Interviewer: The target is a DUF1499 domain-containing protein from the Bacteroidota/Chlorobiota group.

Target sequence: MANILKFVALFLFVLFTQSCNNYIEPIESDLKKSVNPIPPCPESPNCFRITQYFQTDSSTIFEALKKSVSQTGSKETSVEIESHIITIQAIYRIPVFGWLDDVIIKIESDPSYSGRSIVYLKSSSREGYFDLGVNKRRINRILKKAHKELN

Starting minibinder: MTLEEAYEYAKKEAEKLEEKYELVGAYIVPLEDGSIVIVQNFSNDDEDYISVFIFDKDGNLIAAIES

Here is the predicted structure of the unmutated complex.
């Protein structure tokens, strides 16, 4: 009984460190499939990262997401295109202490399905520990507005 | 004050305002001297509302600023 429990605990710990570990990258399986190019969230709970699929081409979803980001109160937005990936970066500023939240969105065409795009999104705070769900709600709001723009 | 206690304080303060405002920014920042700073930015169609609460290392509220 105790030895089995120790084995299970060690196994779960290894799985947790492997799946939640930002410094160990899966190599071959990620290289054979679409790899999320946005780094994982750190351990602090003031970060939200998600992948979404859109049944539309990448230029169409890019325009919708760019508009959605500006409509959610971003102060600065930049766009970069490199290696078939469109990157939107946006900064959200809280005025009291000049603390910043970052949104990064990366968009690519899905190589497996014509007319489908893969969208990677992350919203994170540069300072603090708890964000009371603000980063997750921001991403959800960006996605909701983008869906409205596509319809 | 622990981070968990600061979270609960901030959550309760935000819940007082959630019928009128959306919480659009939030920071709970532990400082090296053991104090904690809580900043919350609320917004609606008409206005923004910002609150700042600072607790010292002993858990005493030493600043409360609202605008």
């Amino acid at each position: 009984m105790a030895n089995i429990l120790k084995f299970v605990a060690l196994f779960l710990f290894v799985l947790f460190t492997q799946s939640c570990n930002n410094y160990i990258e899966p190599i071959e399986s990620d290289l054979k499939k679409s790899v999320n190019p946005i780094p994982p969230c750190p351990e602090s709970p003031n970060c939200f990262r998600i992948t979404q699929y859109f049944q539309t081409d990448s230029s169409t979803i890019f325009e919708a997401l760019k508009k959605s980001v500006s409509q959610t109160g971003s102060k600065e937005t930049s766009v970069e295109i490199e290696s078939h990936i469109i990157t939107i970066q946006a900064i959200y500023r809280i005025p009291v202490f000049g603390w910043l939240d970052d949104v990064i969105i990366k968009i690519e065409s899905d190589p497996s399905y014509s007319g489908r795009s893969i969208v990677y999104l992350k919203s994170s705070s540069r300072e603090g520990y708890f964000d009371l769900g603000v980063n997750k709600r921001r991403i959800n709001r960006i996605l909701k507005k983008a869906h409205k723009e596509l319809n | 004050m622990t981070l968990e206690e600061a979270y609960e304080y901030a959550k309760k303060e935000a819940e007082k305002l959630e019928e009128k405002y959306e919480l659009v920014g939030a920071y709970i920042v532990p400082l090296e001297d053991g104090s904690i700073v809580i900043v919350q930015n609320f917004s609606n169609d008409d206005e923004d509302y910002i609150s700042v609460f600072i607790f010292d290392k002993d858990g005493n509220l030493i600043a409360a600023i609202e605008s």

Designer: All structures and binding changes here are computed, not measured, and each outcome reflects a prediction model's score for the interface.

Interviewer: What does V39A+I50V do?

Designer: It gives a predicted gain and becomes the current lead. On the binder's second and third strands, the smaller side chains keep the same partners: target F97 and W99 for position 39, P95 and V96 for 50. Binder V24 adds a backbone hydrogen bond to target R138. Trimming may let the binder settle differently, but neither mutation can be credited alone.

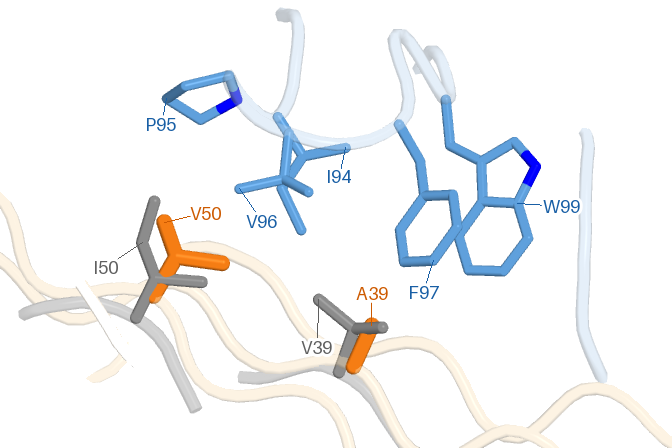
V39A+I50V near target P95, V96, F97 and W99, with old side chains gray, new ones orange and target residues blue. These views use one predicted model apiece and draw its polar contacts as dashes; the text follows the consensus of the predictions, so the two can differ.

Interviewer: And I28S?

Designer: It is far inferior by the score, so the lead stands. I28, on the first strand, packs against target F130 and forms a backbone hydrogen bond with Y129. Serine yields no reliable binding arrangement, perhaps because that backbone pairing needs a hydrophobic side chain's support.

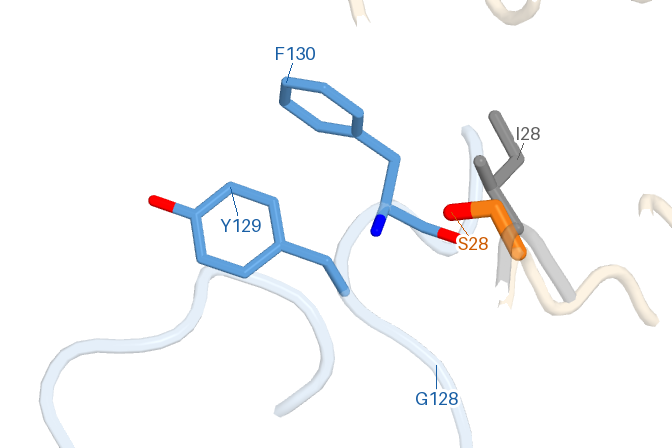
I28S laid onto the earlier pose, beside target G128, Y129 and F130.

Interviewer: How does K11E fare?

Designer: It is a large predicted loss and is dropped. K11, in the binder's helix, only grazes target L132, yet with glutamate the model cannot place the binder confidently. The charge reversal may matter, but the contacts don't explain it.

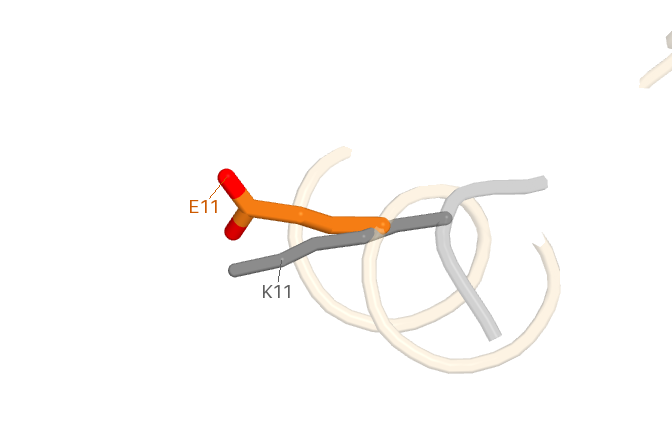
K11E, with no target residue close enough to be drawn.

Interviewer: What about G25Q?

Designer: It is expected to enhance affinity and takes the lead. Glycine, on the first strand, hardly reaches target V134. Glutamine packs against target Y92 and I94 and hydrogen-bonds to the backbone of both, so its length and amide apparently put empty space to use.

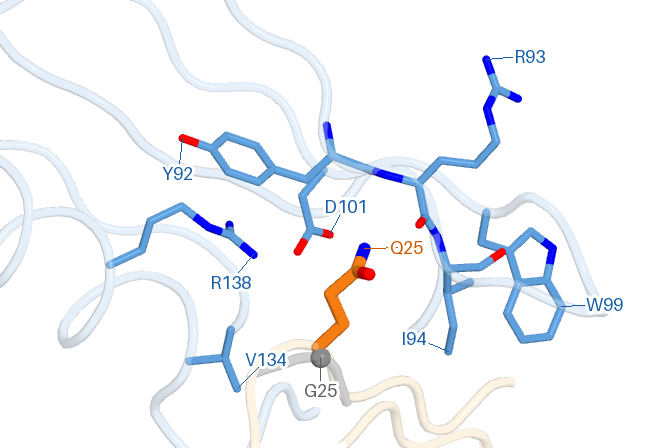
G25Q among target Y92, I94, D101 and V134.

Interviewer: Where does Q40L leave things?

Designer: It is superior by the score and is kept. Both residues at this second-strand position just brush target I94 and L132, while binder A39 picks up packing against target F97. Leucine may suit the nonpolar surroundings better, though its own contacts show little.

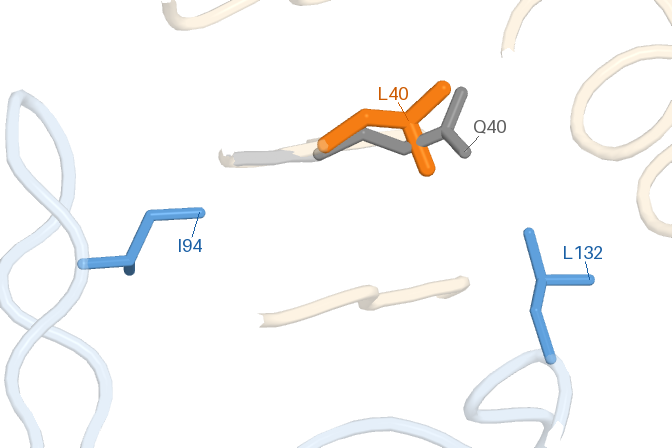
Q40L near target I94 and L132.

Interviewer: What happens with Q25G?

Designer: That is a predicted loss, so glutamine stays. The hydrogen bonds and packing with target Y92 and I94 disappear, leaving only a faint touch on V134. Binder V50 gains contact with target V96, which apparently cannot compensate.

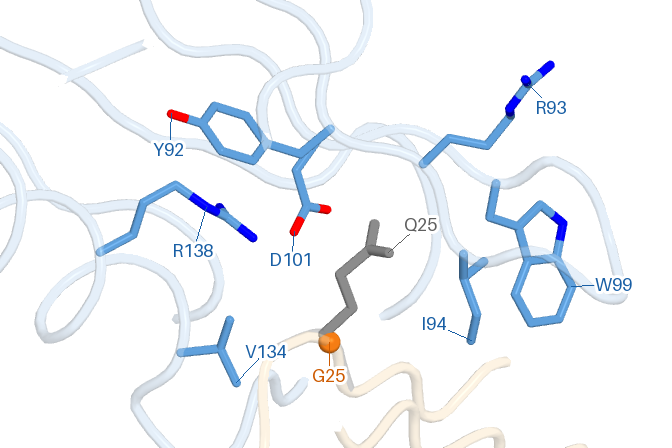
Q25G near target Y92, I94, D101 and V134.

Interviewer: How about A39V+N41Y+I62V?

Designer: The trio is expected to enhance affinity and becomes the current lead. On the second strand, restored V39 adds target I94 to its partners F97 and W99, and Y41 reaches target P95 as well as the I94 that asparagine touched. Position 62, on the fourth strand, has no stable contact either way. Binder Q25 trades its hydrogen bond to target I94 for packing against D101. Fuller coverage of this hydrophobic loop plausibly helps, but no mutation is isolated.

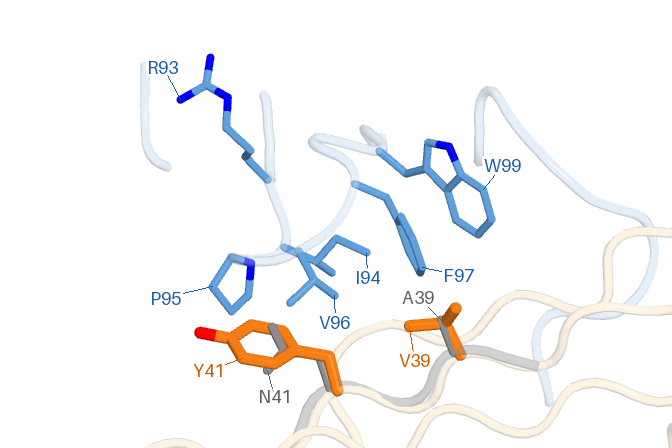
A39V+N41Y beside target I94, P95, F97 and W99.

Interviewer: What does Y27N do?

Designer: It is inferior by the score, and tyrosine remains. Y27, on the first strand, lies against target I94, W99 and E127 and hydrogen-bonds to D101. Asparagine keeps only the W99 packing and bonds to the E127 backbone instead. Binder Q25 gains a bond to target W99's backbone but leaves Y92, and binder V50 shifts from target P95 to I94. The short amide probably cannot span the ring's site.

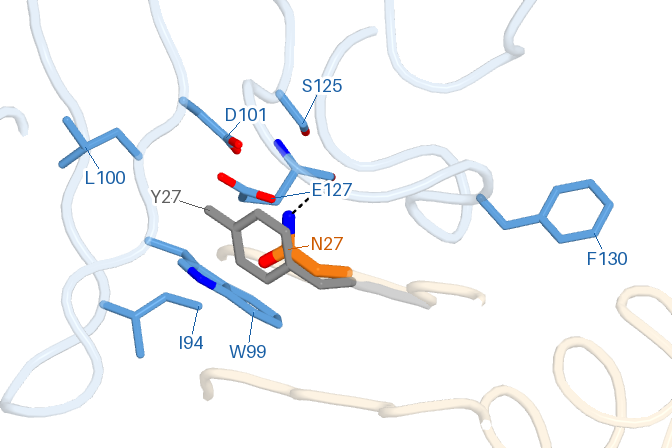
Y27N among target I94, W99, D101 and E127.

Interviewer: And L3F+E4A+A14E?

Designer: A large predicted loss, so none of these helix mutations is kept. F3 packs against target Y129 and F130 as leucine did, and A4 gives up glutamate's glancing contact with F130. Where A14 grazed target L132, E14 forms a salt bridge with R137, and binder K11 now packs against L132. These contacts don't account for the loss or single out a cause.

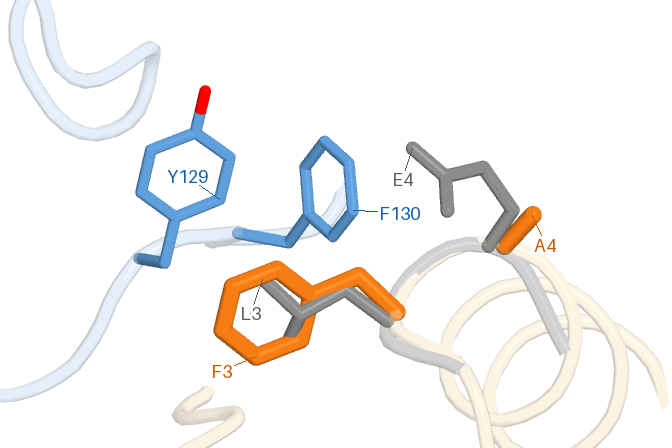
L3F+E4A near target Y129 and F130, with the old binder laid onto the new pose.

Interviewer: What comes of Y27L+Y41S?

Designer: It is expected to reduce affinity sharply, leaving the lead unchanged. L27 keeps tyrosine's packing partners and adds target G128, but cannot hydrogen-bond to D101. S41 holds target P95 and loses I94, while binder Q25 stops packing against target Y92 and D101. Removing both rings probably thins the interface, though their shares are unknown.

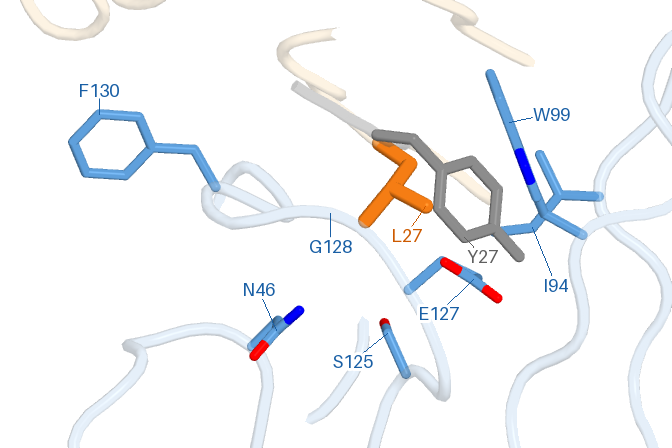
Y27L near target I94, W99, E127 and G128.

Interviewer: What about Y27K?

Designer: It is a predicted loss, and Y27 stays. Lysine retains the packing against target I94, W99 and E127, forms salt bridges with D101 and E127, and hydrogen-bonds to the L100 backbone. That looks favorable, so the contacts alone don't explain the result. Taken with the other replacements, it suggests the site prefers a rigid ring with a polar tip.

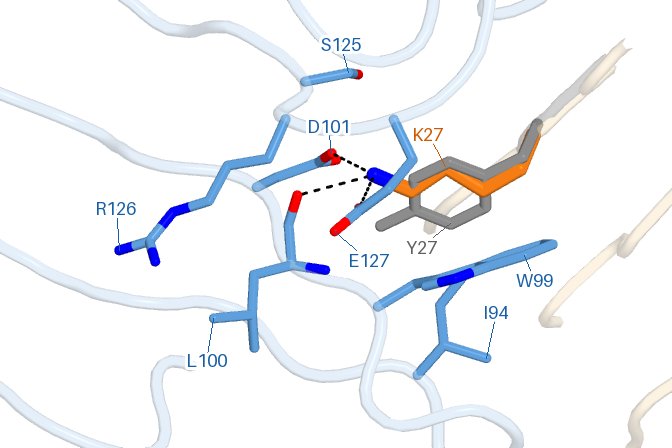
Y27K among target W99, L100, D101 and E127.

Interviewer: How does L40I compare?

Designer: It is inferior by the score and is set aside. Leucine's light touch on target L132 disappears. Since leucine outranks both glutamine and isoleucine, shape seems to matter along with hydrophobicity.

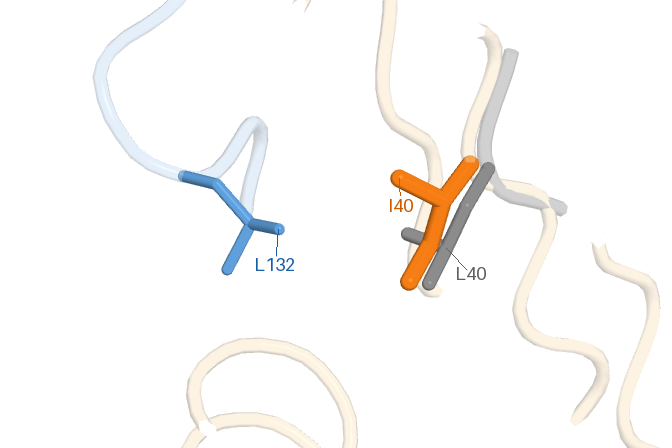
L40I beside target L132.

Interviewer: And E22D+L23V+I28M?

Designer: This first-strand set is expected to reduce affinity, so the lead holds. The shorter D22 loses the salt bridge to target R141. V23 gives up leucine's packing against target L132 and V134 and makes a backbone hydrogen bond to R137. M28 keeps the F130 packing and adds L132, but its backbone pairs only with target Y129, no longer F130. Any of these could contribute.

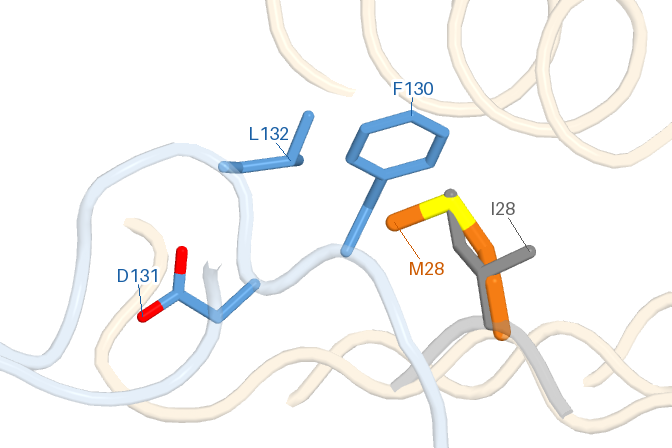
I28M near target F130, D131 and L132.

Interviewer: What does L3E do?

Designer: It brings a large predicted loss and is discarded. Leucine packs against target Y129 and F130, whereas glutamate scarcely meets them. Binder I28 also loses its backbone bond to target Y129, and binder V29 its contact with target G128. A charge seems poorly suited to these rings, and the neighboring strand appears to loosen with it.

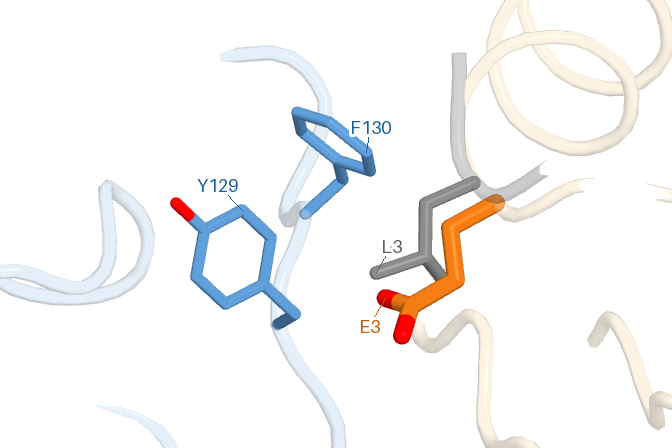
L3E beside target Y129 and F130.

Interviewer: How does L3Y+V50F+V52G fare?

Designer: It is far inferior by the score and is not carried forward. Y3 keeps leucine's two aromatic partners. On the third strand, F50 contacts target V96 instead of P95, and G52 loses valine's packing against target F97. Binder A10 and V29 also part from target L132 and G128, respectively. The fit may be disturbed in several places, so blame cannot be assigned.

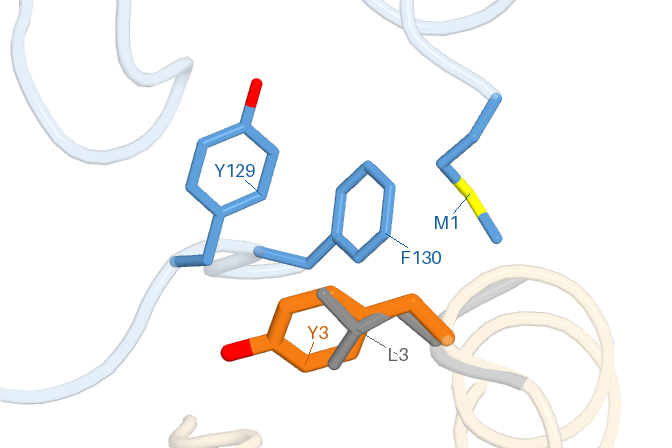
L3Y near target Y129 and F130, with the old binder laid onto the new pose.

Interviewer: And A26I?

Designer: It is expected to reduce affinity greatly, and alanine stays. A26, on the first strand, nestles against target D131 and L132. With isoleucine no dependable complex emerges, probably because there is no room for a branched side chain.

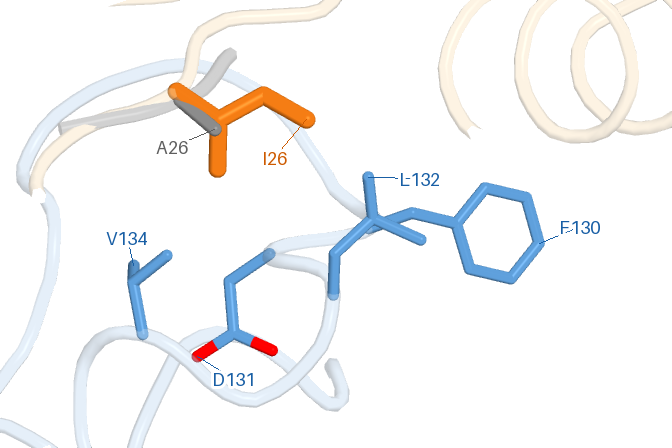
A26I near target F130, D131, L132 and V134.

Interviewer: Which design is best overall?

Designer: The current lead, carrying G25Q+Q40L+N41Y+I50V+I62V, with V39 restored. It is far superior to the start by the score, and its interface is confidently predicted.

Final sequence: MTLEEAYEYAKKEAEKLEEKYELVQAYIVPLEDGSIVIVLYFSNDDEDYVSVFIFDKDGNLVAAIES

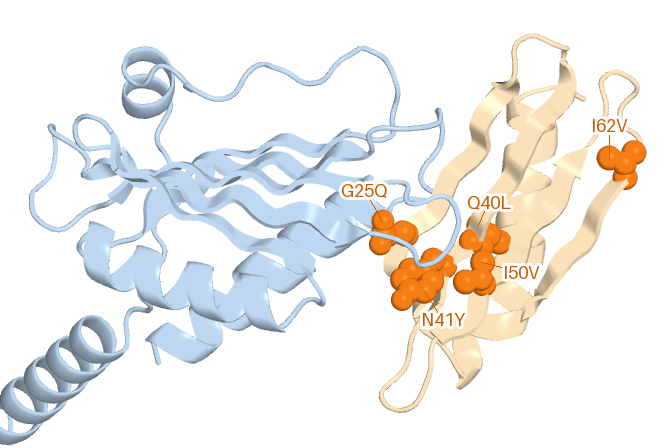
The final complex, with the target pale blue, the binder pale orange and side chains that differ from the start as orange spheres.

Interviewer: What does this target want from a binder?

Designer: The predictions favor a first strand that pairs with the backbone of target Y129 and F130, with hydrophobic I28 and small A26. On that strand, Q25 reaches target Y92, and Y27 combines ring packing with a hydrogen bond to target D101. Binder E22 pairs with target R141 and L23 covers target L132 and V134, though neither is tested alone.

From the helix, L3 and Y7 give nonpolar cover to the target's Y129 to L132 stretch. Binder V39, Y41, V50 and V52 cover the hydrophobic loop from target I94 to W99, and leucine is preferred at binder position 40.

The predictions disfavor glutamate at binder positions 3 and 11, glycine at 25, bulk at 26, serine at 28 and replacing Y27, even when the replacement offers new salt bridges.